# Building a binder against thymidylate kinase, one mutation at a time

Our target is thymidylate kinase from Halobacteroidaceae, an enzyme that adds a phosphate to dTMP to make dTDP. The chain shown may be one domain of it.

Target sequence: MSQTTGIILEGIPATGKSTIISEMLSRSEIINRDFMSLFTFGEDITQRVLERKDNKAKITKDDNLNLLNDILTPLEKYKIYYQKRGWIGDEKEHRYGFVLERFHLTHANYFSHISWEDVIDIDQRLLKLNSKLCFLTMEKKVMEERIIHSRGEEWRKYISRFGNSNKEIVNYYYQQQQNKRMLVDRSSLPKLILDTSTKNWGEIVDEIISFWGI

The binder is a 68-residue miniprotein, and we start here.

Starting binder sequence: MAKSLYEQILEALLKVLELNSKNPKKKNPKKFIIEVFPYEEDDELPPKIRVYSKGKLIREVELKPKDD

In silico complex, binder last:
């Protein structure tokens, strides 16, 4: 059995990534498990730090790749250091897991200077770490409510740059979801695709935990 | 002099492993949930790692980005 296991949650805004991670990590069976530590990386570290930098001064492709590598390389080295310790016992007891809220697919979808070809290496390295991909979707008919109406005024002002009407903004995000689906299909990672339109968070988390197999 | 984000994350992950090494029995290593946080809203605060054991925060480690 692999010494590592990871889950990557991808989805456009308002698909429920943060809610799902919070629910999953608050489960008593996750908190009280005796055999595996979990490392979690929220979208602030995996994406937003570069988005804020790009708003101040144009970032380069190297900025994106360096961030992704700064996160991934330590996870790869943790396995090496674990093995060097010579711990005795069930291999399952010394495993670790990681949760990534957005990662390389978001970089290839959101940043115009990053393409799938730029992150193929990252995808393969994640595969070697026994990572799985969970793609969260919404039906188009709930997008206006979820993306526009259920969020605050500053968010609505920010997204107004994507269209002159709610319909145009929804069409933009629907297209972003379709574009990300194409990247999900190209990824070599095992994948689970979940519709979150009904906000059945408990059942969604159950499916993710079962798929992840932690 | 300042450590890169990569080095700081690696050191924090290795600290988790060291916390497990202090268990002399090694039959049931402590499980940790580790949250990695970005900079605060004002970019002056470095990202940090919080380590939880059995739902309680036991350690907080600052990650300092490498300066030019």
């Amino acid at each position: 059995m692999s010494q590592t296991t990871g889950i990557i949650l991808e989805g456009i805004p308002a698909t429920g990534k943060s809610t799902i991670i919070s629910e999953m990590l608050s489960r008593s069976e996750i908190i009280n498990r005796d055999f595996m530590s979990l490392f979690t990386f929220g979208e602030d570290i995996t994406q937003r730090v570069l988005e804020r930098k790009d708003n101040k001064a144009k970032i380069t492709k190297d900025d994106n790749l360096n961030l992704l590598n700064d996160i991934l390389t330590p996870l790869e080295k943790y396995k090496i250091y674990y093995q060097k310790r010579g711990w005795i016992g069930d291999e399952k007891e010394h495993r670790y897991g990681f949760v990534l809220e957005r990662f390389h697919l978001t970089h290839a979808n959101y940043f115009s200077h990053i393409s799938w070809e730029d992150v193929i290496d990252i995808d393969q390295r994640l595969l070697k770490l026994n990572s799985k991909l969970c793609f969260l979707t919404m039906e188009k008919k709930v997008m206006e409510e979820r993306i526009i109406h259920s969020r605050g005024e500053e968010w609505r002002k920010y997204i107004s740059r994507f269209g002159n009407s709610n319909k145009e903004i929804v069409n933009y995000y629907y297209q972003q979801q379709q574009n990300k689906r194409m990247l999900v299909d190209r990824s070599s990672l095992p994948k689970l695709i979940l519709d979150t339109s009904t906000k059945n968070w408990g059942e969604i988390v159950d499916e993710i935990i079962s798929f992840w197999g932690i | 002099m300042a450590k890169s984000l990569y080095e700081q994350i690696l050191e924090a992950l290795l600290k988790v492993l060291e916390l497990n090494s202090k268990n002399p029995k090694k039959k049931n290593p402590k499980k940790f949930i580790i949250e990695v946080f970005p900079y605060e809203e004002d970019d002056e605060l470095p990202p940090k790692i919080r380590v939880y054991s059995k739902g309680k925060l036991i350690r907080e480690v600052e990650l300092k980005p490498k300066d030019d």

The target's site combines an exposed strand, Ser37 to Phe41, with helices that present Asp70, Pro74, Tyr78, Tyr81 and Arg85. Met36, Trp87 and His94 lie in nearby loops. The binder lays its first helix across the target's helices and pairs its first strand, around Ile34, with the target's strand.

Everything said here about structure or binding comes out of a prediction model; none of it has been measured at the bench. Each design is compared with the best so far, which I call the incumbent.

## 1. Glu18Phe, Lys26Glu, Pro47Arg

Three mutations at the margins. On the binder's helix, Glu18 only grazes the target's Arg85. Lys26, in the loop after it, grazes Ile88, and Pro47, in a later loop, has no lasting contact.

The interface score for Glu18Phe, Lys26Glu and Pro47Arg together is predicted to be about equal to that of the incumbent, so the starting binder stays.

Phe18 and Glu26 find nothing steady to touch, and Arg47 just reaches the target's Ile45. Presumably little changes because these positions carry little of the interface.

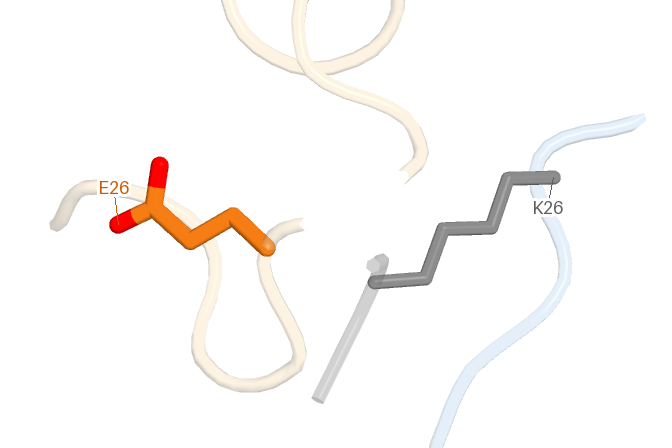
Close-up of Lys26Glu, old side chain gray and new one orange; target residues would be blue, but none is close enough to be drawn. Here and below, any dashes link polar atoms that lie close in one sampled model; the text follows the consensus of the predictions, so the two can differ.

## 2. Pro29Asn, Tyr39Phe

Both mutations are in binder loops. Pro29 sits against the target's His94, while Tyr39 has a marginal contact with Arg52. Asparagine brings polarity to the first position; phenylalanine removes a hydroxyl from the second.

The Pro29Asn, Tyr39Phe form of the binder is predicted to grip the target about as tightly as the incumbent, which is kept.

The model doesn't settle on a trustworthy placement for this variant, so we can't read its new contacts, and they can't explain the result.

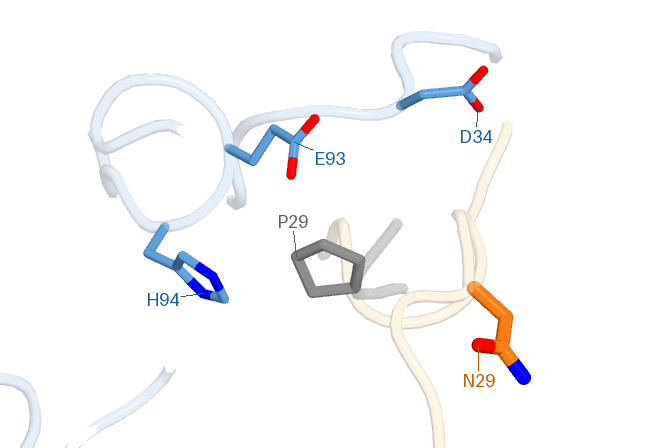
Close-up of Pro29Asn, the variant laid onto the earlier design's pose, with the target's Asp34, Glu93 and His94.

## 3. Tyr6Arg, Leu17Phe, Tyr39Trp

Tyr6, early in the binder's helix, touches the target's Asp70, Thr73, Pro74 and Lys77. Leu17, further along, nestles among Tyr78, Tyr81, Tyr82, Arg85 and Trp87. Tyr39 again only brushes Arg52.

The variant with Tyr6Arg, Leu17Phe and Tyr39Trp probably binds about as strongly as the incumbent, by the model's estimate. Nothing is carried forward.

Arg6 forms a salt bridge with Asp70 and reaches Asn69, but gives up Lys77. Phe17 keeps all five of leucine's neighbors, and Trp39 adds a faint touch on Asp44. Perhaps the new charge pairing is offset by the lost contact.

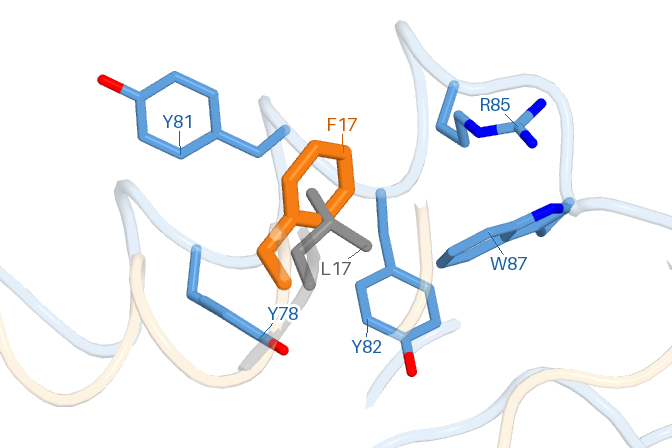
Close-up of Leu17Phe, with the target's Tyr78, Tyr81, Tyr82, Arg85 and Trp87.

## 4. Tyr6Asp, Val36Ile, Pro38Ser

We return to Tyr6 and its four neighbors, this time with an acid. Val36, on the binder's strand, pairs backbone to backbone with the target's Thr40 and touches Phe41 and Ile45. Pro38, just past the strand, rests on Asp44 and Ile45.

The interface score for Tyr6Asp, Val36Ile and Pro38Ser is predicted to be better than that of the incumbent. All three mutations are carried forward.

The contacts don't explain why. Asp6 keeps Asp70 and Pro74 but places like charge beside Asp70. Ile36 keeps the strand pairing and Phe41 but loses Ile45, and Ser38 holds nothing steadily. The gain belongs to the trio, with no single mutation isolated.

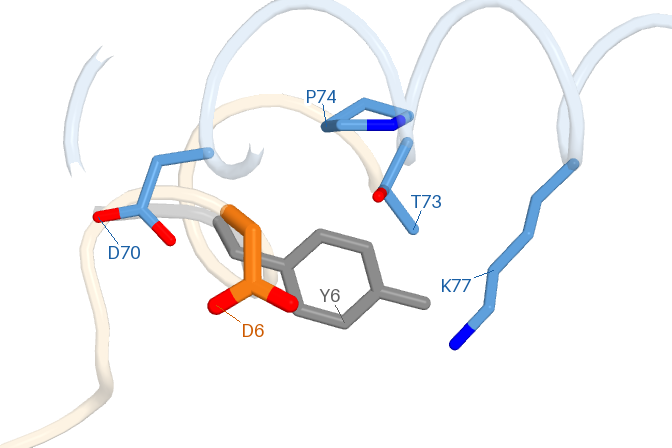
Close-up of Tyr6Asp, with the target's Asp70, Thr73, Pro74 and Lys77.

## 5. Lys30Pro, Phe32Leu

Lys30, in the loop before the binder's strand, has no steady partner. Phe32, at the start of that strand, makes only light contact with the target's Met36, Ser37 and Leu38.

The Lys30Pro, Phe32Leu form is predicted to grip the target about as tightly as the incumbent, which stays in place.

Pro30 still touches nothing lasting, and Leu32 keeps a light hold on Met36 and Ser37. Elsewhere, the binder's Asp43 comes to rest on Arg52. The likely reason for so small an effect is that neither original side chain was doing much.

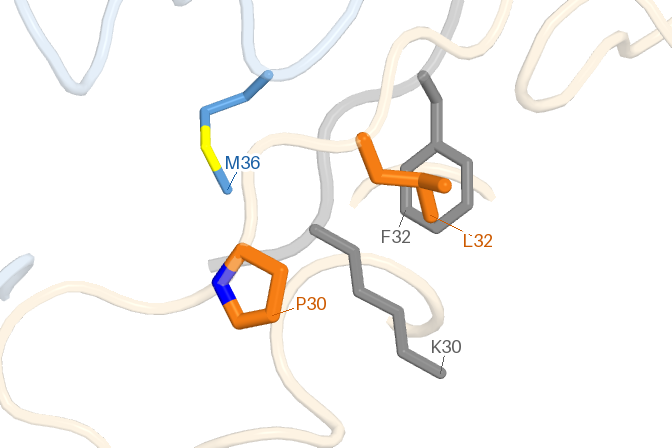
Close-up of Phe32Leu and Lys30Pro, the old binder laid onto the new pose, with the target's Met36.

## 6. Leu13Phe, Pro24Ile, Lys30Pro

Leu13, mid-helix, touches the target's Phe39, Pro74 and Tyr78. Pro24, near the helix's end, has no steady contact. Lys30Pro returns from the previous design with new companions.

The variant with Leu13Phe, Pro24Ile and Lys30Pro probably binds much more strongly than the incumbent, according to the prediction. All three mutations are carried forward.

Phe13 keeps leucine's neighbors and adds Phe41 and Leu75. Ile24 now meets Met36, Trp87 and His94, while Pro30 grazes Met36. The binder's Asn20 also gains contact with Met36, including a side-chain hydrogen bond to its backbone; Ile9 loses Ile71. The added nonpolar contact plausibly helps, though the design doesn't separate the mutations.

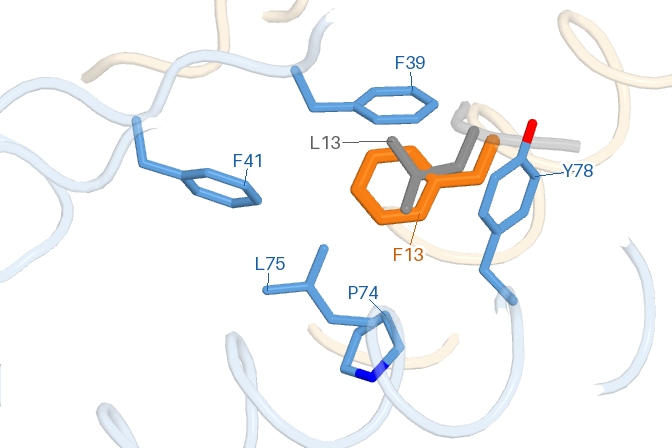
Close-up of Leu13Phe, with the target's Phe39, Phe41, Pro74, Leu75 and Tyr78.

## 7. Asp6Lys, Ile9Val

Asp6 sits by the target's Asp70 and Pro74, acid beside acid. Ile9, one helical turn on, covers Phe41 and Pro74. Lysine reverses the first charge; valine trims the second side chain.

The interface score for Asp6Lys and Ile9Val is predicted to be far worse than that of the incumbent, so neither is kept.

No dependable pose emerges, so there are no new contacts to interpret. On charge alone, lysine should suit Asp70, so simple electrostatics doesn't account for this result.

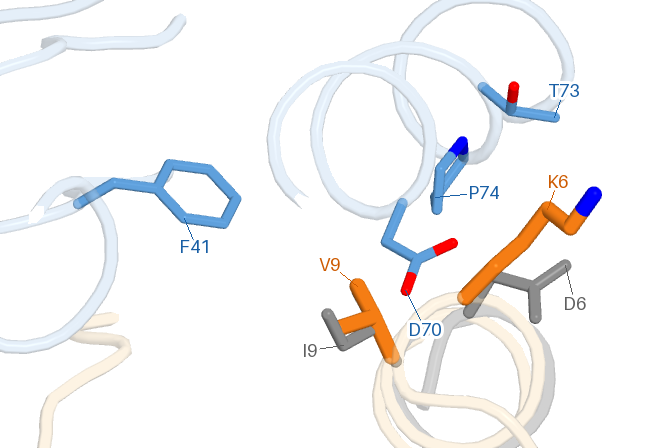
Close-up of Asp6Lys and Ile9Val, with the target's Phe41, Asp70, Thr73 and Pro74.

## 8. Lys26Glu, Asp42Glu

Lys26Glu comes back, now on a different incumbent. Neither Lys26 nor Asp42, both in binder loops, has a steady contact with the target. The second mutation merely lengthens an acid.

The Lys26Glu, Asp42Glu form is predicted to grip the target less tightly than the incumbent, which remains.

Neither new glutamate finds a steady partner. The visible change is at the binder's Ile24, which loses Met36 and His94. That lost nonpolar contact may underlie the decline, although the contacts don't show how these mutations cause it.

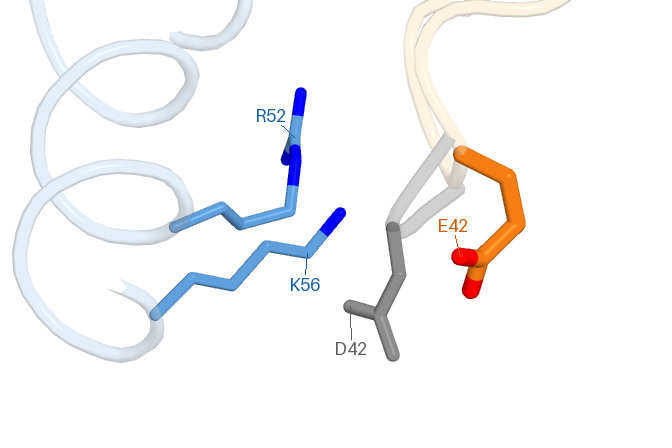
Close-up of Asp42Glu, with the target's Arg52 and Lys56.

## 9. Lys31Tyr, Ile33Pro, Glu40Asp

The binder's Lys31 uses its side chain to hydrogen-bond the backbone of the target's Arg33, and it also touches Met36. Ile33, in the strand, rests on Leu25. Glu40, in the following loop, lies near Asp44, a like charge, while its backbone hydrogen-bonds Arg52.

The variant with Lys31Tyr, Ile33Pro and Glu40Asp probably binds far less strongly, in the model's view. The incumbent stands.

The prediction offers no reliable pose. Proline is a poor fit within a strand, so Ile33Pro is a reasonable suspect, but the three mutations arrive together and none can be blamed outright.

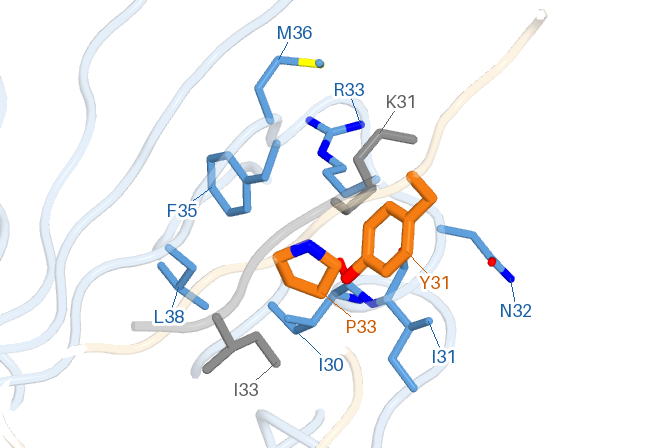
Close-up of Lys31Tyr and Ile33Pro, the variant laid onto the earlier design's pose, with the target's Ile30, Ile31, Asn32, Arg33, Phe35, Met36 and Leu38.

## 10. Ile9Lys, Ile34Lys, Phe37Asn

Ile9 covers the target's Phe41 and Pro74. Ile34, central in the binder's strand, touches Ser37 and Phe39 and pairs through its backbone with Leu38 and Thr40. Phe37, at the strand's end, lightly meets Ile45. Polar or charged side chains replace all three.

The interface score for Ile9Lys, Ile34Lys and Phe37Asn is predicted to be far worse than that of the incumbent, and none is carried forward.

Again, the model has no firm placement to show us. A likely reason is that the lysines bring charge to places where isoleucine met nonpolar surface.

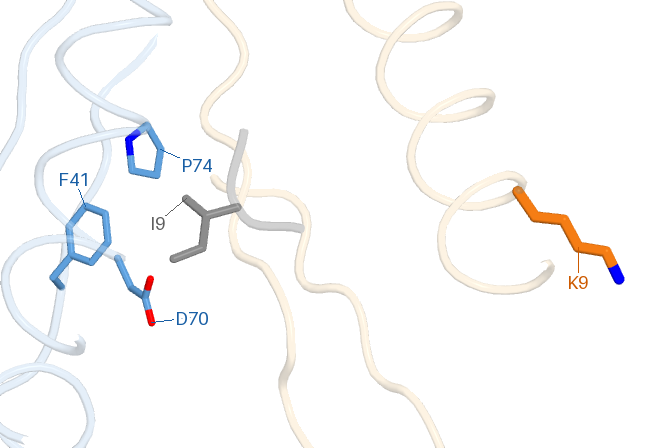
Close-up of Ile9Lys, the variant laid onto the earlier design's pose, with the target's Phe41, Asp70 and Pro74.

## 11. Leu5Phe, Asp6Tyr, Leu14Tyr

Three aromatics enter the binder's helix. Leu5 touches the target's Asp70, Asp6 lies by Asp70 and Pro74, and Leu14 rests on Tyr81. Asp6Tyr restores the starting residue.

The Leu5Phe, Asp6Tyr, Leu14Tyr form is predicted to grip the target less tightly, so the incumbent keeps its place.

Yet the new side chains reach further. Phe5 adds Ile45, Leu67 and Ile71; Tyr6 adds Thr73 and a hydrogen bond to Tyr81; Tyr14 adds Arg85. Meanwhile, the binder's Ile9 loses Phe41, and Leu10 trades Lys77 and Tyr78 for Tyr81. Val16 gains Phe39, and Asn20 a hydrogen bond to Ser37. Perhaps the added bulk disturbs neighbors that already fit.

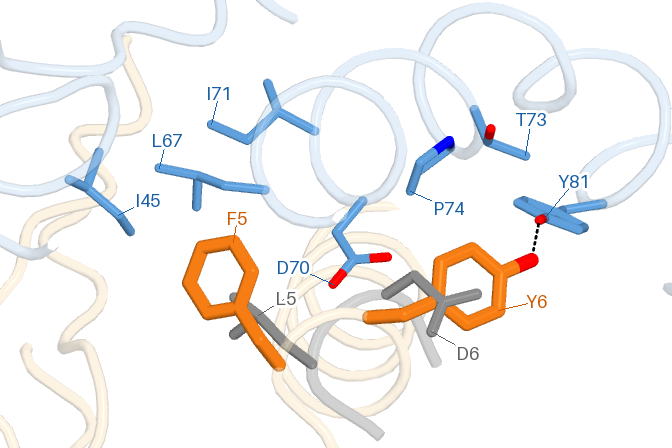
Close-up of Asp6Tyr and Leu5Phe, with the target's Ile45, Leu67, Asp70, Ile71, Thr73, Pro74 and Tyr81.

## 12. Ile9Val, Ile34Leu, Glu40Arg

Ile9 and Ile34 hold the same contacts as before: Phe41 and Pro74 for the first, Ser37, Phe39 and the strand pairing for the second. Glu40 is still near the target's Asp44, with its backbone bonded to Arg52. Arginine reverses that charge.

The variant with Ile9Val, Ile34Leu and Glu40Arg probably binds far less strongly, the model predicts. The incumbent is unchanged.

Val9 keeps both neighbors. Leu34 keeps Phe39 and the pairing but loses Ser37. Arg40 gains a salt bridge with Asp44 while the backbone bond to Arg52 disappears, and Asp43 now touches Arg52. These modest changes don't explain so large a drop.

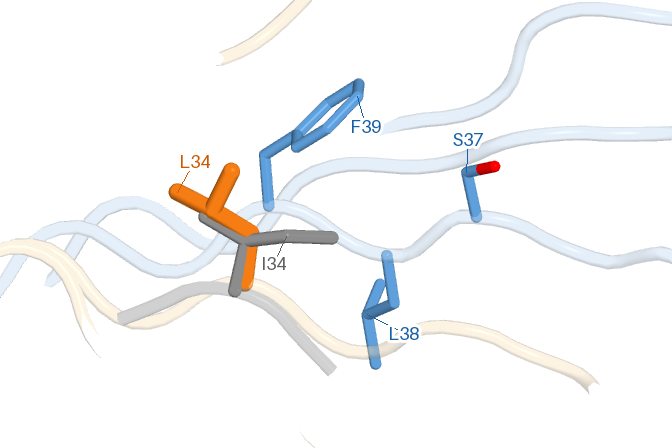
Close-up of Ile34Leu, with the target's Ser37, Leu38 and Phe39.

## 13. Ile9Leu, Asn20Thr, Lys31Pro

Ile9 covers Phe41 and Pro74. Asn20, late in the helix, touches the target's Met36 and Trp87 and hydrogen-bonds Met36's backbone through its side chain. Lys31 bonds Arg33's backbone in the same way and touches Met36.

The interface score for Ile9Leu, Asn20Thr and Lys31Pro is predicted to be worse than that of the incumbent, which we retain.

Leu9 keeps both contacts, but Thr20 only grazes Ser37. Pro31 touches the target's Ile31 and Met36. Val16 gains Phe39, while Leu10 loses Tyr78. The loss of two side-chain hydrogen bonds is a plausible cause.

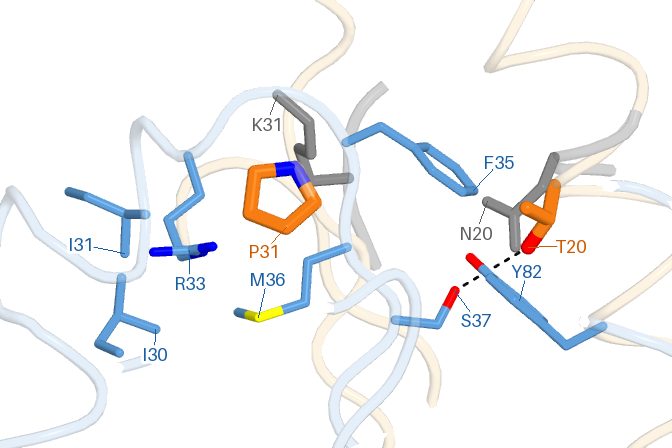
Close-up of Lys31Pro and Asn20Thr, with the target's Ile30, Ile31, Arg33, Phe35, Met36, Ser37 and Tyr82.

## 14. Lys31Leu, Pro65Phe

Lys31, with its hydrogen bond to Arg33's backbone and its contact with Met36, now becomes leucine. Pro65, in a loop near the binder's end, has no steady contact and becomes phenylalanine.

The Lys31Leu, Pro65Phe form is predicted to grip the target more tightly than the incumbent. Both mutations are carried forward.

Leu31 gives up lysine's contacts for the target's Ile31, Asn32, Phe35 and Ser37. Phe65 reaches Ile45 and Val49. The binder's Ile36 gains Ile45, and Ile9 loses Phe41. More nonpolar contact likely outweighs the lost hydrogen bond, but the two mutations share the credit.

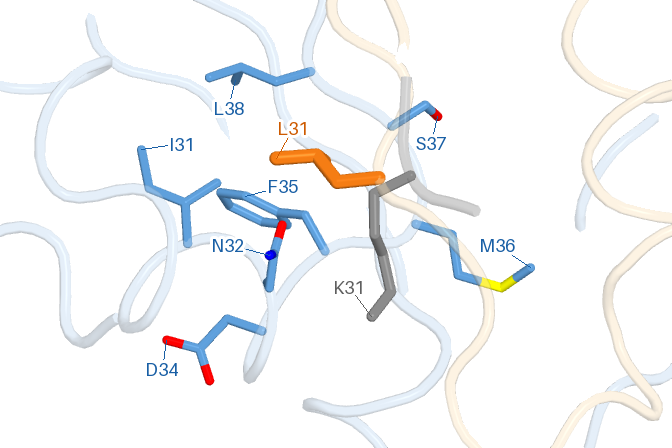
Close-up of Lys31Leu, with the target's Ile31, Asn32, Asp34, Phe35, Met36, Ser37 and Leu38.

## 15. Asn20His, Phe32Leu, Asp67Gly

Asn20 still touches Met36 and Trp87 and bonds Met36's backbone. Phe32 pairs through its backbone with the target's Met36 and Leu38. Asp67, near the binder's end, has no steady contact.

The variant with Asn20His, Phe32Leu and Asp67Gly probably binds far less strongly than the incumbent, on the model's reckoning. None is kept.

His20 retains only Met36. Leu32 preserves the pairing, and Gly67 touches nothing steadily. Ile9 regains Phe41 and Ile34 gains Ser37, but Leu10 loses Tyr78, Ile24 loses Met36 and Ile33 loses Leu25. The loss of Asn20's polar contact may contribute.

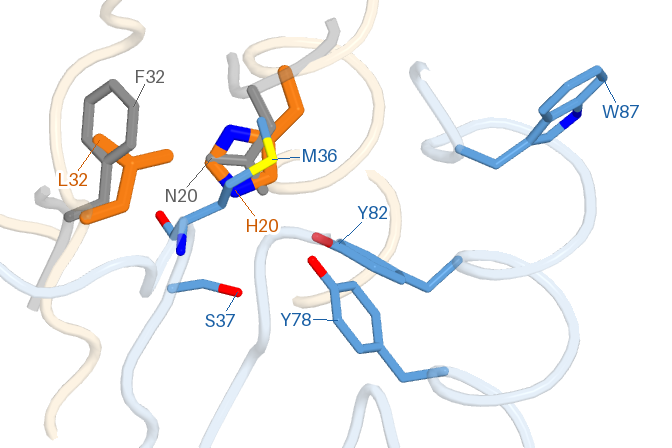
Close-up of Asn20His and Phe32Leu, with the target's Met36, Ser37, Tyr78, Tyr82 and Trp87.

## 16. Leu10Lys, Asn20Ile, Glu40His

Leu10, on the helix, covers the target's Pro74, Lys77 and Tyr78. Asn20 has its familiar contacts with Met36 and Trp87. Glu40 remains near Asp44.

The interface score for Leu10Lys, Asn20Ile and Glu40His is predicted to be far worse than that of the incumbent, so all three are dropped.

No convincing pose is available to inspect. One plausible problem is Lys10, which would bring a positive charge toward Lys77 in place of a nonpolar side chain.

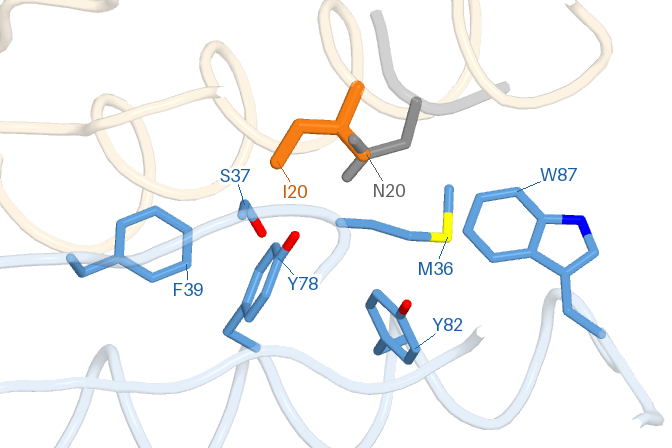
Close-up of Asn20Ile, the variant laid onto the earlier design's pose, with the target's Met36, Ser37, Phe39, Tyr78, Tyr82 and Trp87.

## The final binder

The overall best is the design that introduced Lys31Leu and Pro65Phe. It also carries Tyr6Asp, Leu13Phe, Pro24Ile, Lys30Pro, Val36Ile and Pro38Ser, and is predicted to be far better than the start.

Final binder sequence: MAKSLDEQILEAFLKVLELNSKNIKKKNPPLFIIEIFSYEEDDELPPKIRVYSKGKLIREVELKFKDD

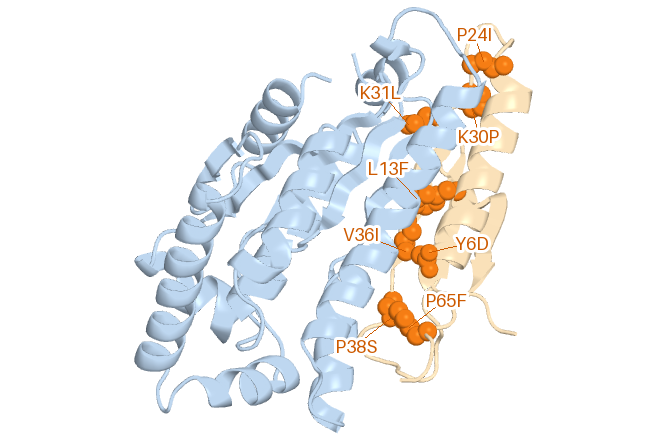
The whole final complex, target pale blue and binder pale orange, with the side chains that differ from the start shown as orange spheres.

## What this target wants from a binder

The predictions favor a nonpolar helix face: Ile9, Leu10, Phe13 and Leu17 against Pro74, Tyr78 and their neighbors, with Ile24 reaching Met36, Trp87 and His94. Every design that replaces Ile9 is predicted to do worse, even with valine or leucine, though always in company. Leu17Phe, by contrast, appears tolerated.

At position 20, they favor asparagine, whose side chain bonds Met36's backbone. Threonine, histidine and isoleucine all appear in weaker designs, again never alone. On the strand, Ile34 and Ile36 combine backbone pairing with nonpolar contact. Leu31 and Phe65 extend that nonpolar surface as a pair.

The predictions advise against lysine on the nonpolar helix face or at position 34, and cast doubt on proline at 33. They also warn against designing by charge alone. Asp6 sits beside an acid in the best binder, while Arg40 gains a salt bridge in a design predicted to be far worse. We can't yet explain either, and testing these mutations singly would be the natural next step.